Side-chain changes in a nanobody designed against an archaeal DUF424 protein

The target was a DUF424 family protein from Archaea: MVIVGDDMVAKVRVNMFPCENKTEIEVVSNSDGDFIITVVSSCAKAKKFIEGLNPLSLTDLSNKSESKIFKKFIESDMSANCLVLSGVLTAGWVEAGMIARSMAKKGVPLSIEFIE

The starting nanobody, numbered sequentially along its chain, was: QVQLQESGGGLVQAGGSLRLSCAASGSISSMNFIGWYRQAPGKLRELVAAITSYGRIHYADSVKGRFTISRDNAKNTVYLQMNSLKAEDTAVYYCNAKLSNDDYFADYWGQGTQVTVSS

Here is the predicted structure of the unmutated complex.
Amino acid sequence: MVIVGDDMVAKVRVNMFPCENKTEIEVVSNSDGDFIITVVSSCAKAKKFIEGLNPLSLTDLSNKSESKIFKKFIESDMSANCLVLSGVLTAGWVEAGMIARSMAKKGVPLSIEFIE
Amino acid sequence: QVQLQESGGGLVQAGGSLRLSCAASGSISSMNFIGWYRQAPGKLRELVAAITSYGRIHYADSVKGRFTISRDNAKNTVYLQMNSLKAEDTAVYYCNAKLSNDDYFADYWGQGTQVTVSS
């Protein structure tokens, strides 16, 4: 593994209960400063939501009101509480440098837990 | 804990220039993201310009070629040079900084500085 800079790929896995679908989201930047998403998912709705988002800009990751990520999520058949939206943003934030790659490398999940 | 304070706002005629400053109470060299946002009355806050930890600089399409973001790590200050100002640039301008490391994430905002562009 190259040790200079950010050689880890910004990749997250979204696990959903009760539907049990799994979605893996990877974001890489290109030389133009755009962000490119790839997805592997057991959920057709998640794949449809993510298809056609590329390329993303920093505005799409940072500015909720003008983000095509949020716009497409609102127009989609995705459940409003589906964590795939947060997965796209989180992987994008790692690639954009807004979340440290060292934090991502620890592998600690972001989660919502039902509690009594 | 980092505090951000914007300054340099004011009234300027269309076509004029202003330089905004964002002074940080801590080191900005460690920040993962530093950006300027603006919010006009009745509108949502929008990103204007940003510098990320990878050295990437981003501008909103509406300000490209007119605005320049820069930073001075020795002074812990981020600047927004605004040239060729238009009435549409009238807004409160906010500084934002994000710090992230192995175990910590924080998202800091300043209080804002008013920019008013008169015709």

All structures and binding effects described here are computed predictions, and none was measured in an experiment.

The change D103E, in the binder's CDR3, left predicted affinity about the same. The aspartate had formed a salt bridge with target K106, whereas the longer glutamate found no steady partner. New contacts elsewhere, including a hydrogen bond from binder S53 to the backbone of target G97, may have offset the loss. The starting design was kept.

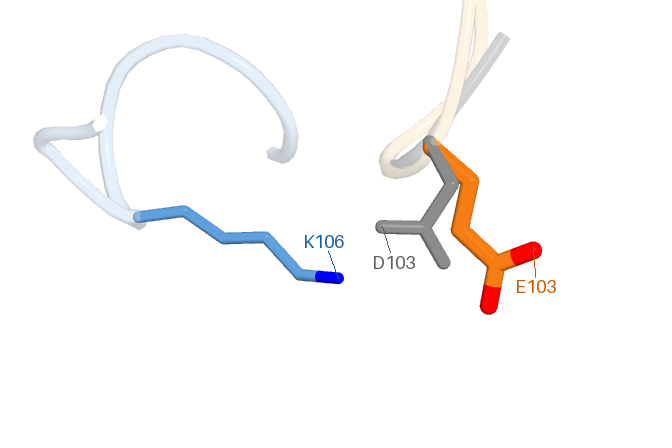
D103E near target K106, with the old side chain in gray, the new one in orange and target residues in blue. Each close-up shows one of several predicted models, with close polar atoms joined by dashes; the text counts only contacts that most of the models share.

A50M, in CDR2, was predicted to impair binding severely and was dropped. The alanine had only grazed target L58, and with methionine the complex could not be modelled with confidence. A faint contact need not mean spare room, and the larger side chain probably did not fit.

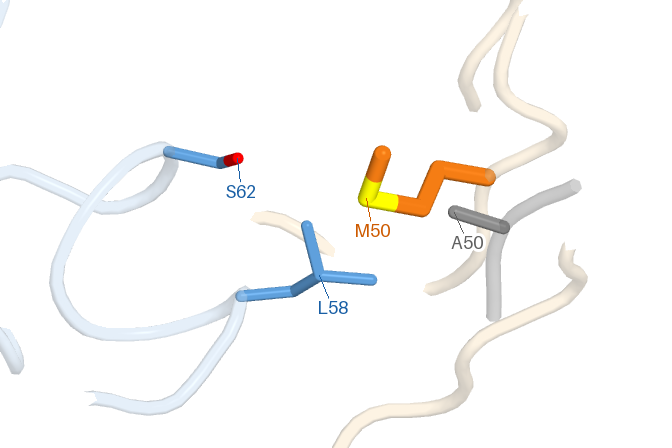
A50M with target L58 and S62.

With R56F, also in CDR2, predicted affinity increased. The arginine had rested against target F35. Phenylalanine kept that contact and also packed on target S29, G33 and A96, so a flat, nonpolar ring seemed to suit this patch of small and aromatic residues better than a flexible, charged chain. Elsewhere, binder F33 shifted from target L58 to S62, and framework residue L47 gained a backbone hydrogen bond to target N63. This variant became the best design so far.

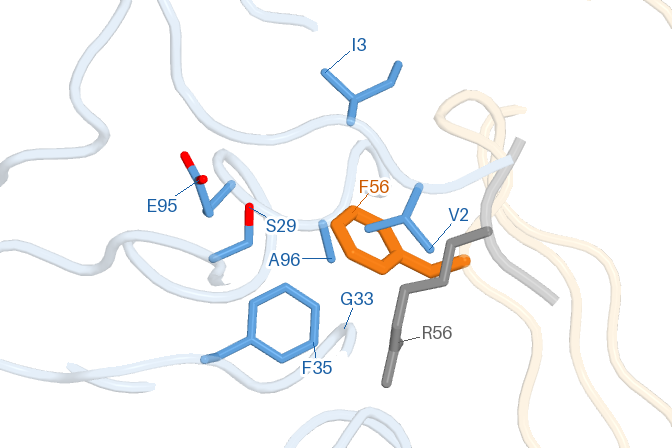
R56F with target S29, G33, F35, A96 and their neighbors.

K98I, in CDR3, gave a much poorer predicted binder and was not kept. Lysine had packed on target W93 and M98, as its long hydrocarbon stem allows. The shorter, branched isoleucine touched only W93, and the bond from binder L47 to target N63 disappeared too. These losses may explain the decline in this setting.

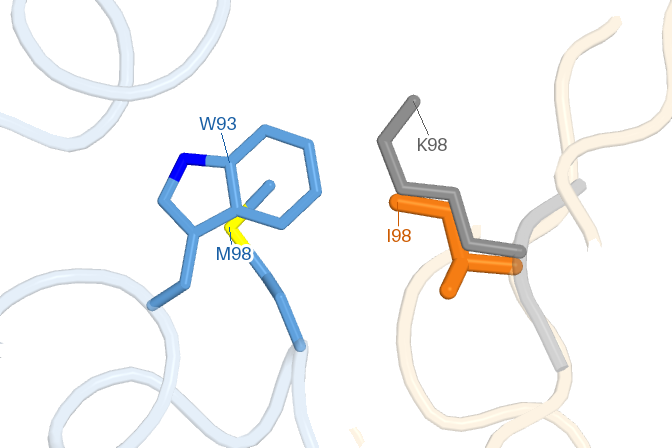
K98I with target W93 and M98.

F33N, in CDR1, was predicted to diminish binding sharply and was discarded. The phenylalanine had lain against target S62 and M98, and asparagine left no reliable model of the complex. Methionine packs well against aromatic rings, and a small polar amide probably could not replace that surface.

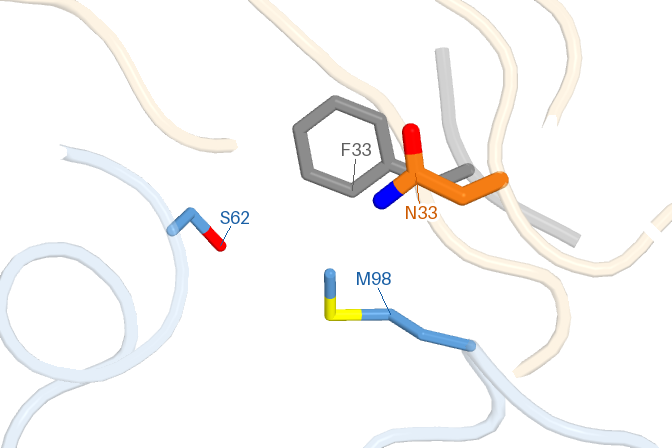
F33N with target S62 and M98.

The variant F33L/S100I/D102S was expected to hurt binding badly and was set aside. Besides the ring at position 33, it replaced binder S100, which had packed on target I99 and A100 and hydrogen-bonded to the A100 backbone, and binder D102, which had lain against target S102 and K106. Isoleucine has no hydroxyl for such a bond, but no dependable bound arrangement emerged, and the changes could not be judged separately.

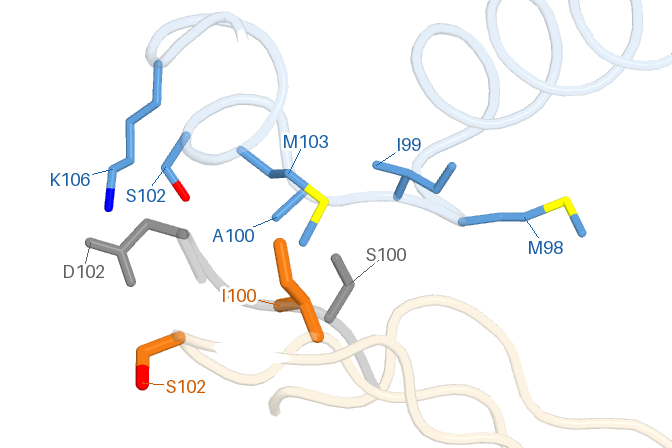
S100I and D102S, laid onto the earlier design's pose, with target M98, I99, A100, S102, M103 and K106.

For F33L/S100D/D102S, predicted affinity also decreased steeply, again without a trustworthy complex, and the variant was dropped. Aspartate would have put a charge beside the target's nonpolar I99 and A100. Since a charged and a hydrophobic residue at binder position 100 fared alike, the shared changes might have been enough to cause the loss.

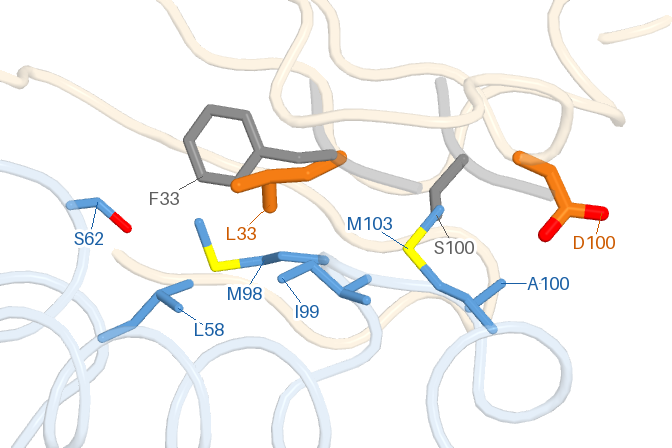
S100D and F33L, laid onto the earlier design's pose, with target L58, S62, M98, I99, A100 and M103.

G55L/F56Y, in CDR2, was predicted to impair binding and was not adopted. Binder position 55 had no steady target contact with either residue. The tyrosine kept target F35 and A96, hydrogen-bonded to S29 in place of packing on it, and lost G33. Binder T52 also left target L58, and binder S53 lost its bond to target G97. The added hydroxyl or the loss of a flexible glycine could have shifted the loop.

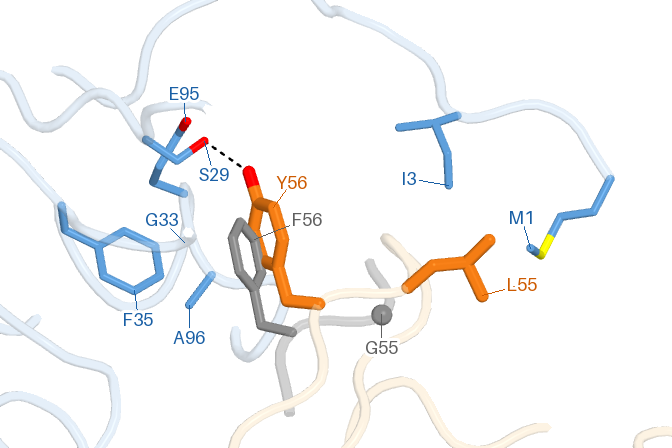
F56Y and G55L with target S29, G33, F35, A96 and their neighbors.

F33L/D102M made a far poorer predicted binder and was not carried forward. Its placement on the target was uncertain, leaving no new contacts to interpret. Methionine removed a negative charge near target K106, but the large loss also occurred with binder S100 intact, which added to the suspicion that leucine could not stand in for binder F33.

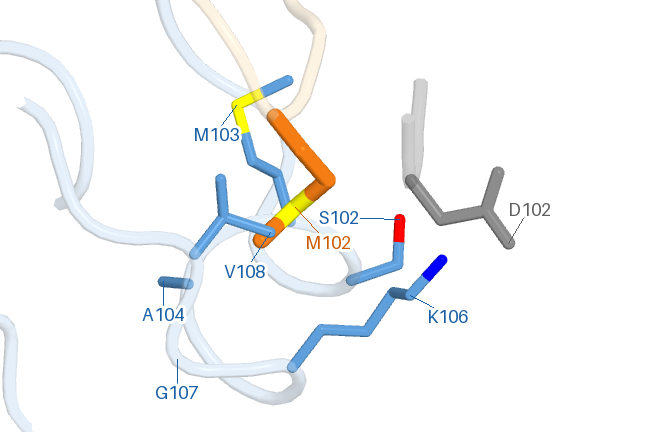
D102M, laid onto the earlier design's pose, with target S102, M103, K106 and their neighbors.

Y54L/D102E was predicted to boost binding. In CDR2, the tyrosine had packed on target E95, A96, G97 and R101 and hydrogen-bonded to R101, while leucine touched only A96 and G97. In CDR3, glutamate kept the backbone hydrogen bond and packing with target S102 but no longer rested on K106. The contacts did not explain the gain, and neither change could be credited alone. Both joined R56F in the best design so far.

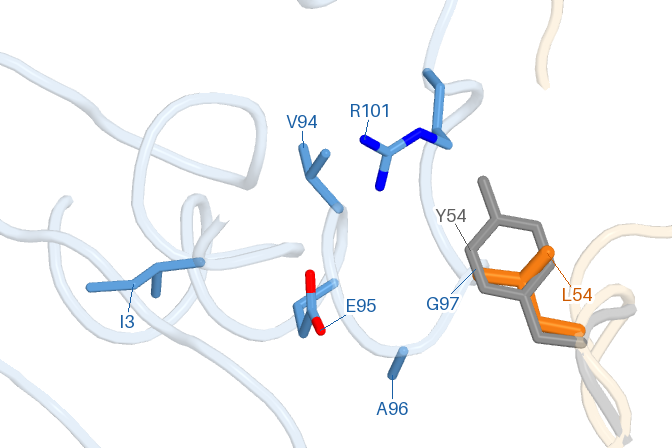
Y54L with target E95, A96, G97, R101 and their neighbors.

F33H/S53N/S100V was expected to hurt binding greatly and was discarded. Histidine kept target M98 but lost S62, asparagine gave up the hydrogen bond to the target G97 backbone, and valine stayed on target I99 while bonding to A100 only backbone to backbone. Binder K98 came away from target W93 and M98, and framework Y37 lost its bond to the target S62 backbone. A new salt bridge between binder E102 and target K106 evidently did not compensate.

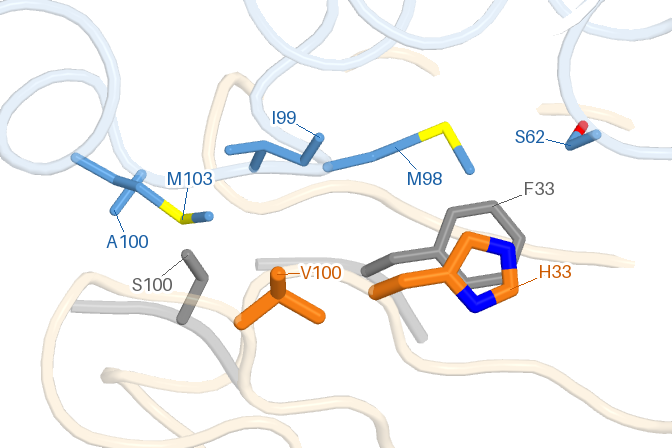
S100V and F33H with target S62, M98, I99, A100 and M103.

K98I, made now in the design carrying Y54L/D102E, had no clear effect on predicted affinity, and lysine was retained. This time isoleucine packed on both target W93 and M98, and binder F56 gained contact with target L58. Taken with the earlier result, this suggested that covering both nonpolar residues mattered more than the lysine's charge, and that isoleucine's ability to do so depended on the rest of the binder.

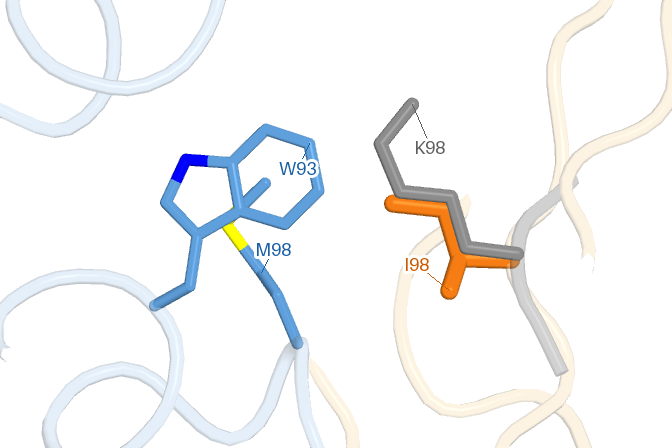
K98I with target W93 and M98.

With N32D, in CDR1, predicted affinity fell sharply, and the change was dropped. Asparagine had packed on target M98 and hydrogen-bonded to the backbone of G97, whereas aspartate yielded no convincing complex. The two are nearly the same shape, but only the amide can donate a hydrogen bond. A carboxylate facing a backbone carbonyl was a likely source of the penalty.

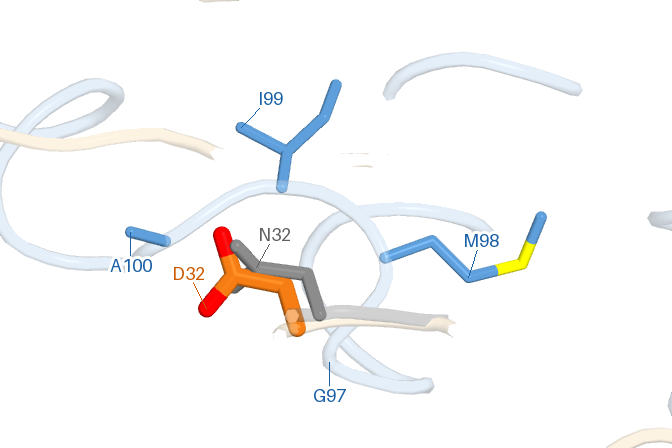
N32D with target G97, M98, I99 and A100.

E102D/F105Y, in CDR3, was predicted to diminish binding and was not kept. Aspartate hydrogen-bonded to target S102 but lacked the glutamate's packing there. Tyrosine stayed on target W93 while losing the contact phenylalanine had made with I99. Either loss of packing might have been responsible.

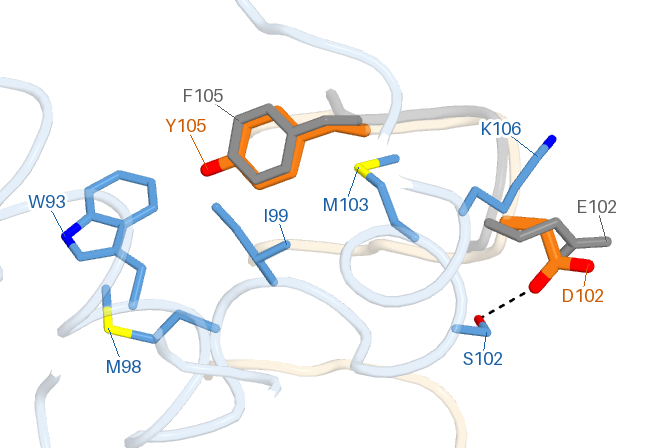
E102D and F105Y with target W93, M98, I99, S102, M103 and K106.

N32E/L54N/Y104A was predicted to impair binding heavily and was set aside, with no well-defined complex to inspect. Binder L54 had covered target A96 and G97, and binder Y104 had only brushed target M103. Glutamate at position 32 repeated the exchange of an amide for an acid, which might have sufficed, so little could be learned about the other changes.

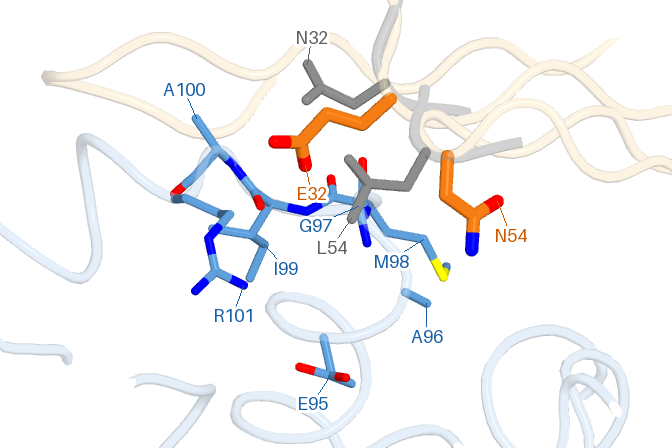
N32E and L54N, laid onto the earlier design's pose, with the target stretch from E95 to R101.

F105P produced a much poorer predicted binder and was discarded. Phenylalanine had packed on target W93 and I99, and the proline variant could not be placed reliably. Proline both removes the aromatic surface and restricts the backbone, so it may have distorted CDR3 as well as uncovering this nonpolar patch.

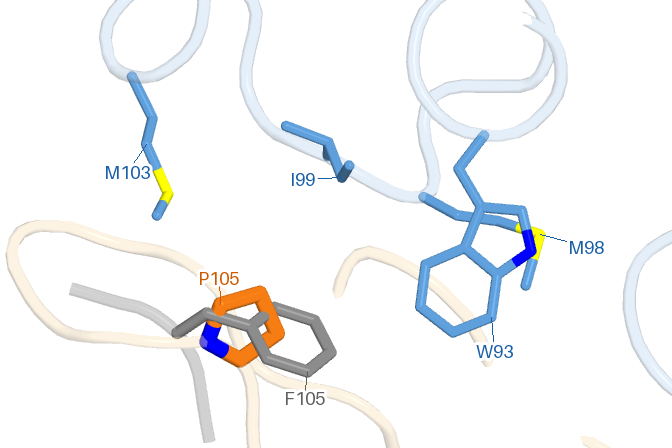
F105P with target W93, M98, I99 and M103.

I28V/L54R/H58N was predicted to improve binding. Arginine kept the leucine's packing on target A96 and G97 and added a salt bridge and a hydrogen bond with the side chain and backbone of target E95, respectively, though it came close to the positive R101. Asparagine at binder position 58 kept the packing on target L58 and the hydrogen bond to T59, losing only the packing on T59. Binder position 28 made no steady contact before or after. The arginine was the most plausible source of the gain, but it was not tested alone. All three changes entered the best design so far.

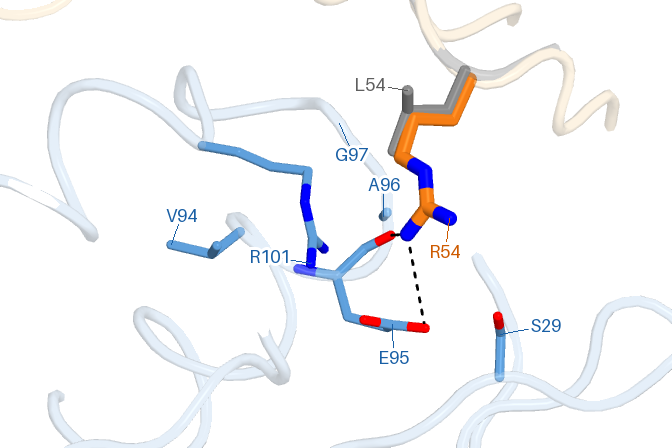
L54R with target S29, V94, E95, A96, G97 and R101.

For N58H/D107E, predicted affinity was essentially unchanged, and neither change was kept. Histidine restored the packing on target T59 while preserving the hydrogen bond, and binder position 107 had no lasting contact with either acid. Histidine and asparagine thus appeared about equally suitable at binder position 58.

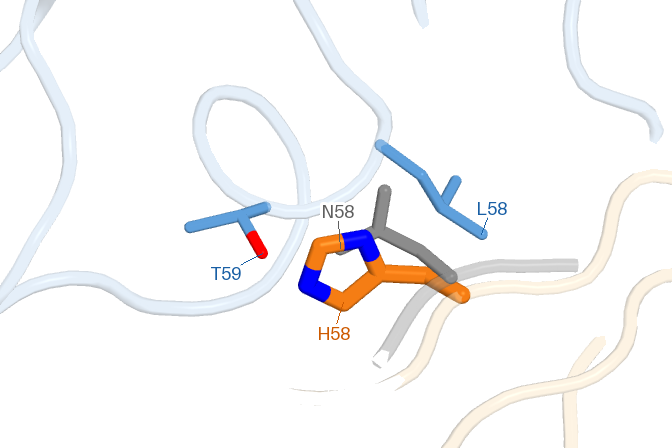
N58H with target L58 and T59.

S53A/I57D/F105I was expected to hurt binding considerably and was dropped. Alanine lacked the hydroxyl that had bonded to the target G97 backbone, and binder position 57 only skimmed target L58 with either residue. Isoleucine at position 105 packed on target I99 and M103 but left W93. The lost hydrogen bond and lost aromatic contact were both plausible causes.

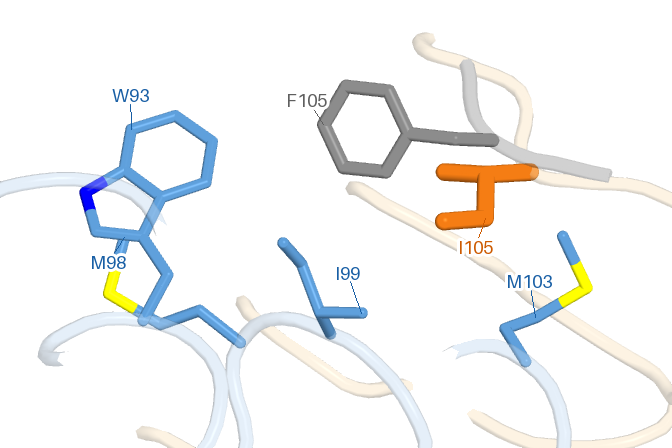
F105I with target W93, M98, I99 and M103.

The best design overall carried I28V/Y54R/R56F/H58N/D102E. It was a far better predicted binder than the starting nanobody, with a confidently modelled interface, and its sequence was: QVQLQESGGGLVQAGGSLRLSCAASGSVSSMNFIGWYRQAPGKLRELVAAITSRGFINYADSVKGRFTISRDNAKNTVYLQMNSLKAEDTAVYYCNAKLSNEDYFADYWGQGTQVTVSS

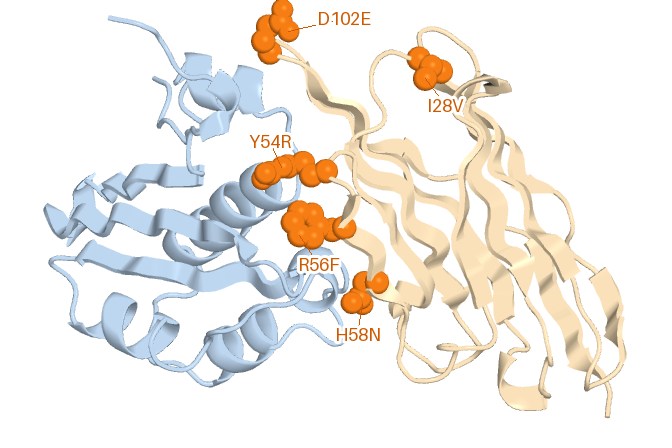
The final complex, with the target in pale blue, the binder in pale orange and side chains that differ from the start as orange spheres.

The predictions favored a binder that covered the target's nonpolar surface with phenylalanines: F33 on target S62 and M98, F56 on target S29, G33, F35 and A96, and F105 on target W93 and I99. Single changes supported each, although at position 105 only proline was tried alone. Binder position 98 seemed to need a side chain reaching both target W93 and M98, which lysine did more dependably than isoleucine.

Along the target loop from G97 to A100, the models favored small, neutral hydrogen-bond donors, with binder N32 and S53 bonding to the backbone of G97 and binder S100 to that of A100. The evidence for the serines came only from combined changes. Around this core, the preferred design placed R54 by target E95, E102 by target S102 and K106, and a hydrogen-bonding residue at position 58 by target T59. Its framework residues Y37, L44, R45 and L47, never varied, met target S62, N63 and S65. The salt bridge from binder D103 to target K106 could be lost with little predicted cost.

The predictions argued against an acid at binder position 32, a bulky residue at 50, a smaller or more polar one at 33, and proline at 105. New polar contacts were no guarantee of a predicted gain, since variants that acquired them while losing established packing and bonds to the target backbone fared worse.